A histidine sits near one end of a helical binding site on a zinc-hook domain-containing protein from Candidatus Marsarchaeota group 1. Leucines and isoleucines lie nearby, interspersed with charged side chains. The binder is a 71-residue minibinder with two helices joined by a loop.

Target sequence: MVAKVSSEDLKKRIIEIERNIKLLEKRKKQFEENTKKIISSAACPLCLQPLSLEYKHDYLERIARYTQEIDIQLRTLYAQLDDLKLKLHSNV

Starting binder: NKKKKKKKKRRKREKLFLSLLIELYEKLIEELERAAASGSSGISPEEIRTMITSSRARIFENKERKFLIKN

Co-folded model of the target and the binder:
Amino acid sequence: MVAKVSSEDLKKRIIEIERNIKLLEKRKKQFEENTKKIISSAACPLCLQPLSLEYKHDYLERIARYTQEIDIQLRTLYAQLDDLKLKLHSNV
Amino acid sequence: NKKKKKKKKRRKREKLFLSLLIELYEKLIEELERAAASGSSGISPEEIRTMITSSRARIFENKERKFLIKN
Repeated sequence: MVAKVSSEDLKKRIIEIERNIKLLEKRKKQFEENTKKIISSAACPLCLQPLSLEYKHDYLERIARYTQEIDIQLRTLYAQLDDLKLKLHSNV
Repeated sequence: NKKKKKKKKRRKREKLFLSLLIELYEKLIEELERAAASGSSGISPEEIRTMITSSRARIFENKERKFLIKN
């Protein structure tokens, strides 16, 4: 049996979802910035050794996968947020 | 309104990242083609061809995804 959720509980859930969205958006932005640095680098910043083409290729594959997973999670969270905001507005 | 404006901003960021990925794969392909032409890279021709093929597939996929995102 699904109990009706109070307005206070809806507000708490909304805040939690917004926090998670901010975290995921920040992580995605960090990946974007790091990707630019890695692919543009001729050498590793710590050891100054050249970054191999295999390393760059593997890095792009991992980042593409991770950001795609983040985008899926973000779409889900935004849908949940929209639903909760509608419930809060209608006080249902 | 704020909701419509915020959704449009998210779509714009997503399109920009897809454009970045496309650009980076294009640059990687150029480096791989130079490595294949030089023969001095230490990477087998088969591995280079595999990386070029997969990178081209990713470019195509990301261009399709970018096209499908609403303005």

All structures and binding effects described here are computed, and none has been measured.

The binder's first helix runs along the site, from target Asp82 and Tyr78 to that histidine, His57, and its neighbor Leu53. The second helix meets target Glu54, His57 and Glu61. Each mutant is compared with the template, meaning the best design so far, and mutations always refer to the binder.

## L28F

L28F performs about as well as the template in silico. Leu28, in the first helix, packs against target His57, and the larger phenylalanine also reaches Leu53, Lys56 and Leu60. Binder Met51 picks up target Leu53, but binder Leu24 loses Leu60, so the gains may be partly offset. Leucine stays.

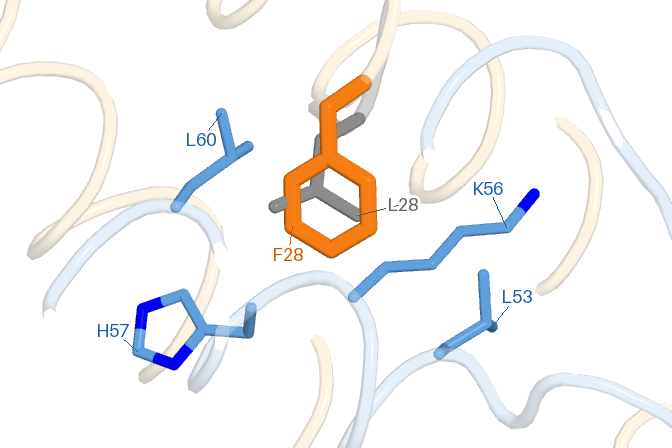
L28F beside target Leu53, Lys56, His57 and Leu60, with the old side chain in gray, the new one in orange and the target in blue. The close-ups each come from a single predicted structure, whose polar contacts are dashed; only those that persist from model to model count as bonds in the text.

## K8R

K8R makes no appreciable difference in silico. Neither lysine nor arginine holds a lasting contact with the target from this early position in the first helix, and the charge is unchanged. The template keeps Lys8.

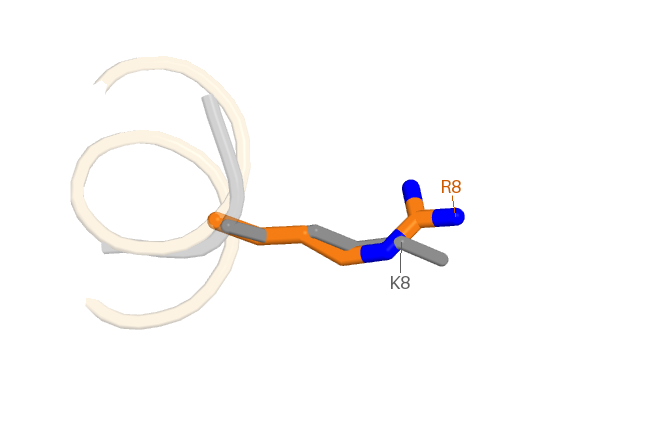
K8R, with no target residue near enough to draw.

## L28V

The L28V mutant underperforms in silico. Valine still touches target His57, and binder Ser55 gains a hydrogen bond to that histidine. Being shorter than leucine and less suited to a helix, valine probably fills the space less well. The mutation is dropped.

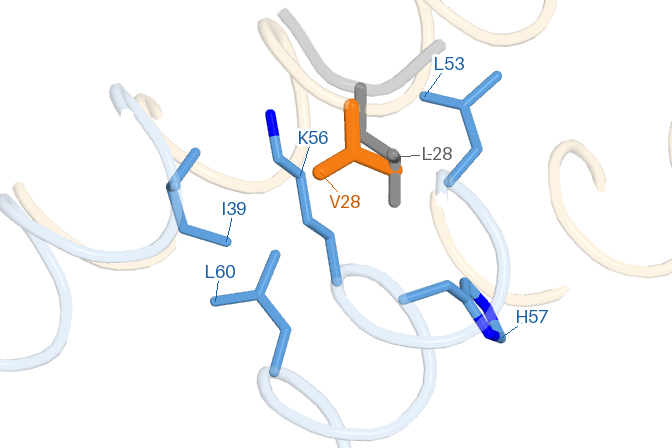
L28V among target Ile39, Leu53, Lys56, His57 and Leu60.

## L21K

With L21K, the design stays level in silico. Leu21 only grazes target Leu60, and lysine is similarly marginal beside Ala64 and Thr67. Binder Leu20 and Leu24 add contacts with target Glu32 and Lys36, respectively. Position 21 seems to have little packing to lose in this template, which remains unchanged.

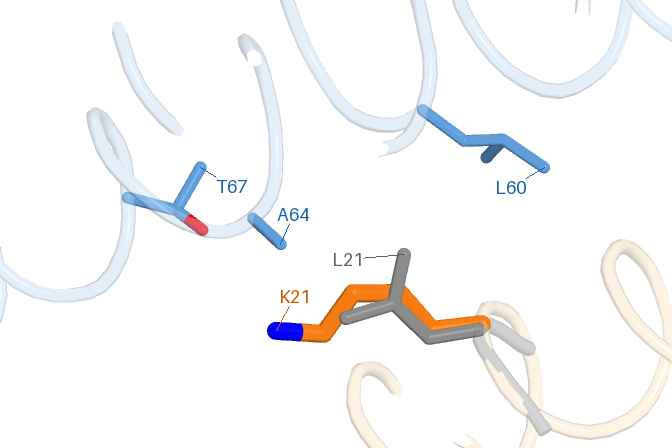
L21K near target Leu60, Ala64 and Thr67.

## I43Y + M51H

Together, I43Y + M51H underperform in silico. Ile43 in the loop rests on target Leu53 and Glu54, while Met51 in the second helix rests on Glu54 and His57. Tyr43 keeps Leu53 and hydrogen-bonds to its backbone, and His51 keeps His57, but both lose Glu54. That lost packing may be the cost, though the two effects cannot be separated. Neither mutation is kept.

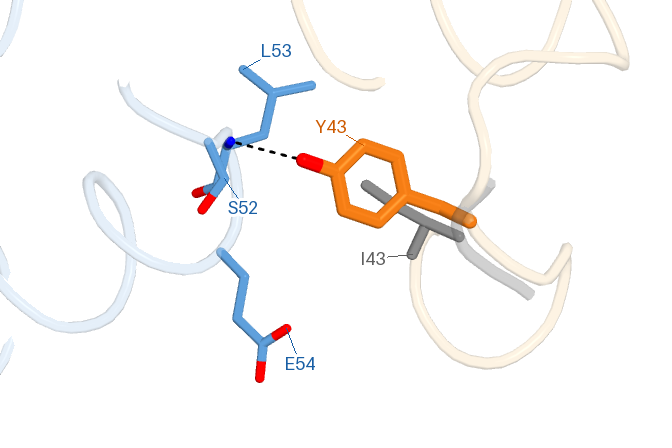
I43Y beside target Ser52, Leu53 and Glu54.

## F17Y

F17Y matches the template in silico. Phe17, in the first helix, lies against target Glu32 and Thr67. Tyrosine retains both, reaches Lys28 and hydrogen-bonds to Thr67. A hydroxyl gives up bonds to water when it enters an interface, which may explain why the new bond brings no advantage. Phenylalanine remains.

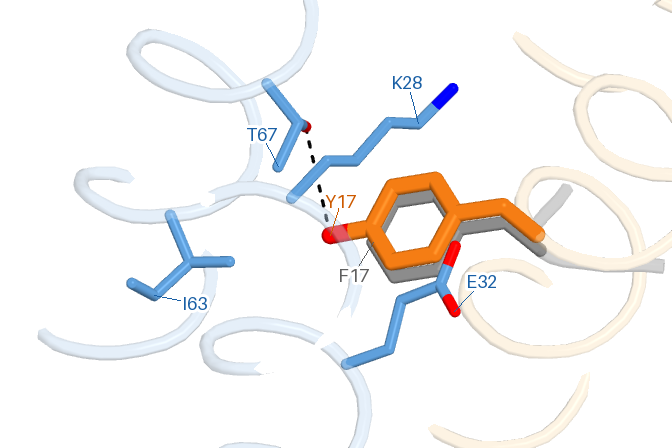
F17Y among target Lys28, Glu32, Ile63 and Thr67.

## R65L

In silico, R65L leaves performance essentially unchanged. Arg65, late in the second helix, just brushes target Gln68, and leucine finds no stable partner. Elsewhere, the binder's Leu20 and Leu28 gain packing, while its Lys3 loses a salt bridge to target Asp82. The mutation is not adopted.

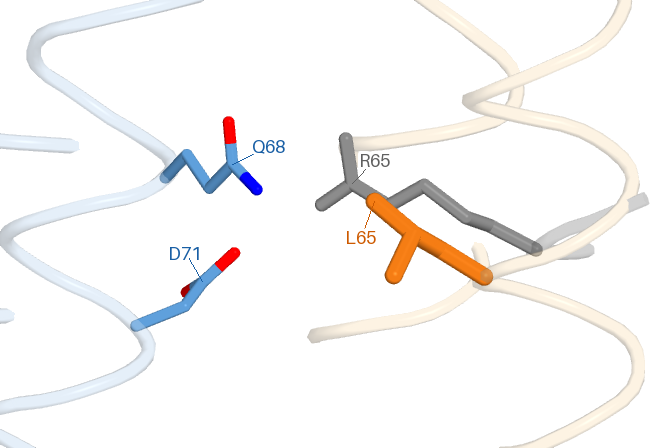
R65L near target Gln68 and Asp71.

## R58K

The R58K mutant is on a par with the template in silico. Arg58, in the second helix, packs against target Glu61 and forms a salt bridge with it. Lysine keeps the charge but no persistent contact, while binder Leu28 gains target Leu60. The bridge appears dispensable, although arginine stays.

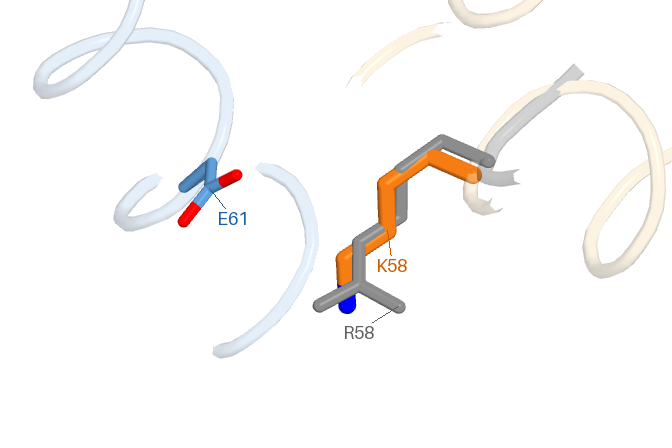
R58K opposite target Glu61.

## R58H

R58H also comes out even in silico. Histidine packs against target Glu61 and replaces the salt bridge with a hydrogen bond, while binder Tyr25 loses its own hydrogen bond to that glutamate. Evidently the position accepts several polar side chains. The template is unchanged.

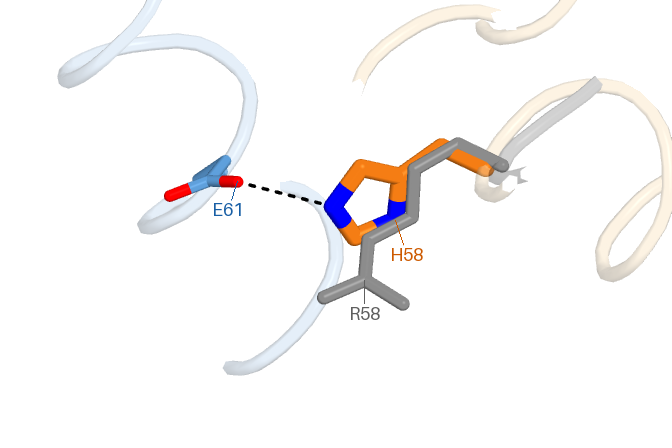
R58H opposite target Glu61.

## L28D

L28D underperforms the template in silico. Leucine packs against target His57, but with aspartate the binder cannot be placed reliably, so there are no new contacts to interpret. A short, charged group is plausibly a poor fit beside target Leu53 and Leu60, where it would have to shed water. Leu28 is retained.

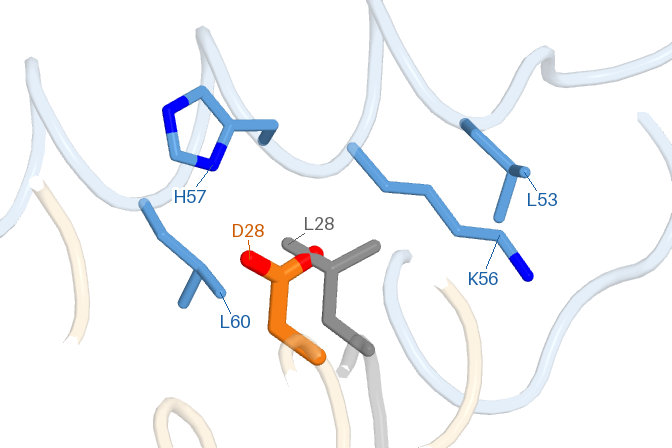
L28D with target Leu53, Lys56, His57 and Leu60.

## F17M

The F17M mutant outperforms the template in silico. Methionine preserves the packing on target Glu32 and Thr67 and adds Lys28, while binder Leu20 gains Glu32. Tyrosine made those same additions without benefit, so contacts alone do not explain the result. A flexible chain may settle between these residues more comfortably than a rigid ring. F17M enters the template, even though it brings binder Lys6 near the like-charged target Lys85.

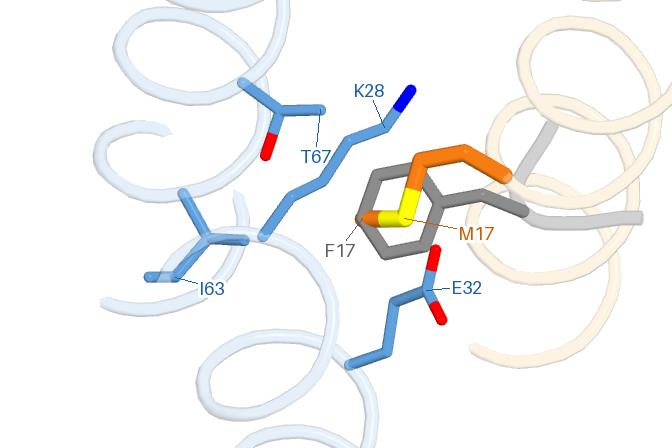
F17M among target Lys28, Glu32, Ile63 and Thr67.

## E31F

E31F underperforms the new template in silico. Glu31, in the first helix, both packs against target Leu53 and pairs with Lys56. Phenylalanine keeps the packing but cannot form the salt bridge, a likely reason for the decline. The distant bridge from binder Lys3 to target Asp82 also disappears. Glutamate stays.

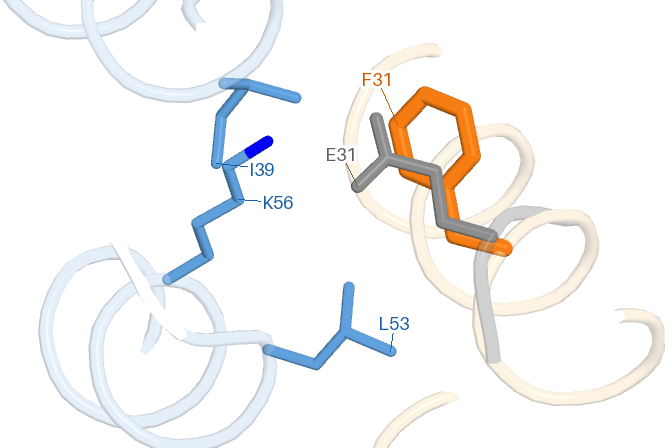
E31F near target Ile39, Leu53 and Lys56.

## L20V + L28I

The double mutant L20V + L28I ties with the template in silico. Val20 touches target Glu32 and Lys36, just as leucine does. At position 28, where leucine now meets target Lys56 and His57, isoleucine trades His57 for Ile39. Both mutations preserve hydrophobic character, and isoleucine matches leucine in size, which may be why the pair is tolerated. Neither is carried forward.

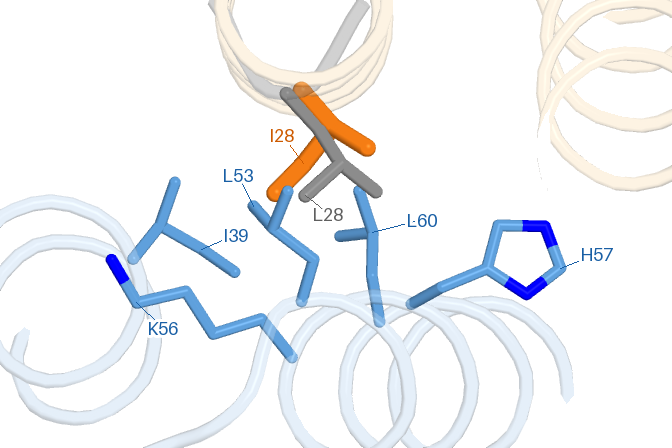
L28I among target Ile39, Leu53, Lys56, His57 and Leu60.

## E14A

In silico, E14A underperforms. Glu14, in the first helix, sits close to the negatively charged target Asp71, which might look like a flaw. In this template, however, it also packs against Asp71 and forms a salt bridge with Arg75. Alanine loses all of this, suggesting that the favorable interactions outweigh the repulsion. Glu14 is kept.

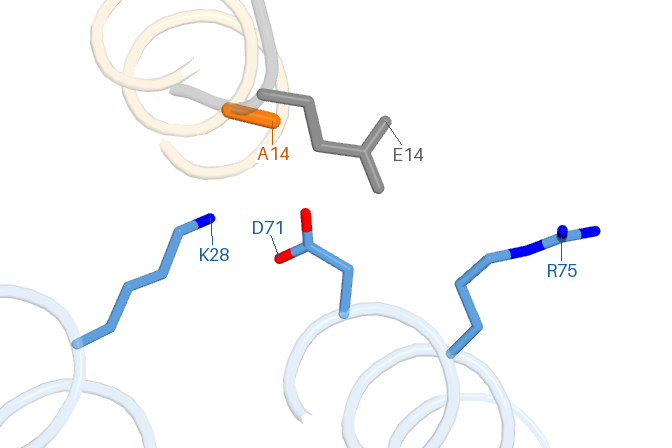
E14A near target Lys28, Asp71 and Arg75.

## N62L

N62L outperforms the template in silico. Neither asparagine nor leucine makes sustained contact with the target from this spot in the second helix, so the effect looks indirect. Binder Tyr25 gains hydrogen bonds to the backbone of target Leu60 and Glu61, and binder Leu28 reaches Leu60, while Arg58 stops packing against Glu61. Leucine favors helices more than asparagine does and may steady the binder's fold. The template now carries F17M + N62L.

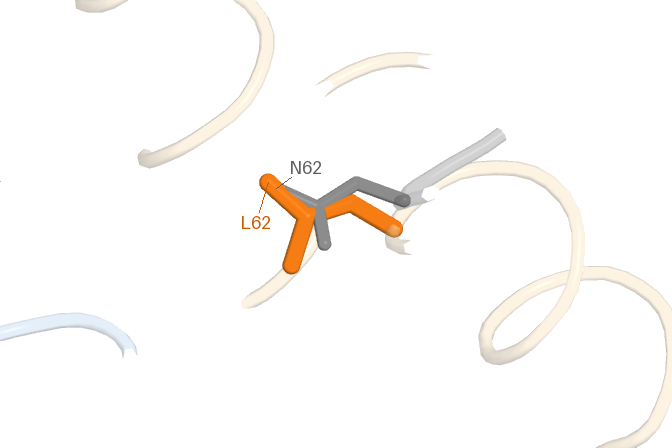
N62L, with no target residue within drawing range.

## R10E + L28M

R10E + L28M underperforms in silico. Met28 keeps leucine's contacts with target Lys56, His57 and Leu60. Glu10, in the first helix, lies against target Tyr78 as arginine does and gains a salt bridge to Lys28, but it also places negative charge near Glu25 and Asp71. That repulsion is a plausible cause, although neither mutation is tested alone. Both are discarded.

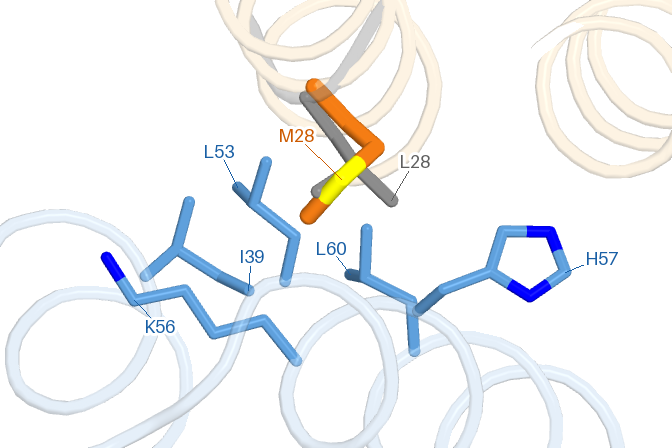
L28M among target Ile39, Leu53, Lys56, His57 and Leu60.

## L24A + K27Q

The L24A + K27Q mutant outperforms the template in silico. In the first helix, Leu24 packs against target Thr35, Ile39 and Leu60, and alanine gives up only Thr35. Lys27 scarcely reaches target Ser40, whereas glutamine rests on Ile39 and hydrogen-bonds to its backbone.

Binder Leu21 and Glu23 also gain packing on target Ile63 and Ile39, respectively, though binder Leu28 loses Leu60. The smaller side chain may let the helix settle closer while glutamine secures it, but the credit belongs to the pair. Both mutations join the template.

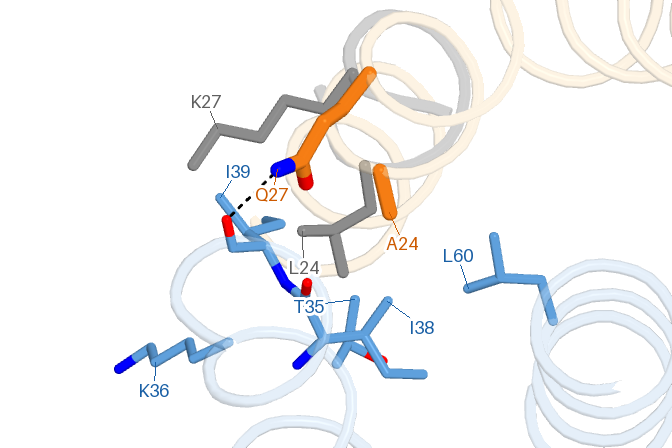
L24A + K27Q beside target Thr35, Lys36, Ile38, Ile39 and Leu60.

## E23L

E23L neither helps nor hurts appreciably in silico. Leucine packs against target Ile39, as Glu23 does, but binder Gln27 loses its hydrogen bond to the Ile39 backbone. Any benefit from the more hydrophobic contact may be canceled by that loss. The template keeps Glu23.

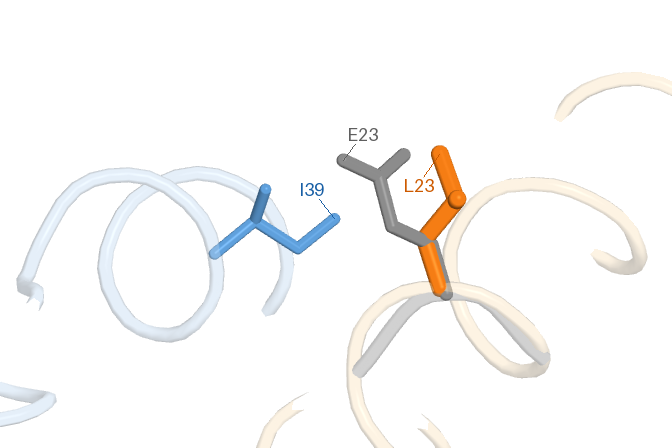
E23L beside target Ile39.

## L20N + L21K

L20N + L21K underperforms by a wide margin in silico. Asn20 retains leucine's contacts with target Glu32 and Lys36 and adds a hydrogen bond to Glu32. Lys21 hydrogen-bonds to target Thr67 but gives up the packing that Leu21 now makes on Ile63 and Ala64. The binder's Lys3, Glu14 and Glu23 lose contacts too.

The new hydrogen bonds apparently cannot replace the adjacent leucines. L21K alone was neutral earlier, when Leu21 was hardly engaged, so the cost could come from Asn20, the changed surroundings or both. Neither mutation is retained.

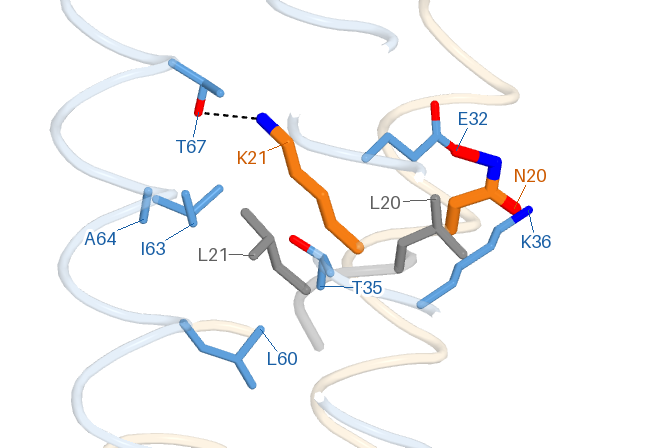
L20N + L21K among target Glu32, Thr35, Lys36, Leu60, Ile63, Ala64 and Thr67.

## What this target wants

The best design carries F17M + L24A + K27Q + N62L. It far outperforms the starting binder in silico, and its interface is predicted with confidence.

Final binder: NKKKKKKKKRRKREKLMLSLLIEAYEQLIEELERAAASGSSGISPEEIRTMITSSRARIFELKERKFLIKN

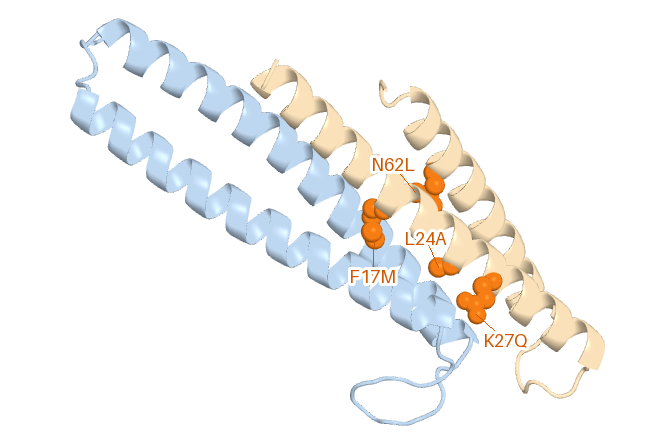
The final complex, with the target in pale blue, the binder in pale orange and side chains that differ from the start as orange spheres.

The predictions favor a largely hydrophobic center on the binder's first helix. Position 17 does best with flexible methionine, which in the final design meets target Lys28, Phe31 and Glu32. Positions 20 and 21 are best left nonpolar, covering target Glu32, Lys36, Ile63 and Ala64. Small Ala24 together with Gln27 suits the surface around target Ile39. Position 28 favors leucine or a comparably substantial hydrophobic residue near target Lys56 and His57.

Around that center, the predictions favor binder Glu14 and Glu31 as partners for target Arg75 and Lys56. Binder Tyr25 hydrogen-bonds to target Leu60 and Glu61, although no mutant tests it. Leucine is preferred to asparagine at binder position 62 despite lying outside the interface, while positions 8, 23, 58 and 65 tolerate the replacements tried.

The modelled results argue against valine or aspartate at binder position 28 and against removing either anchoring glutamate. They also disfavor polar residues at both 20 and 21, and the combinations I43Y + M51H and R10E + L28M. On this surface, an extra contact or hydrogen bond is often not enough to improve predicted binding.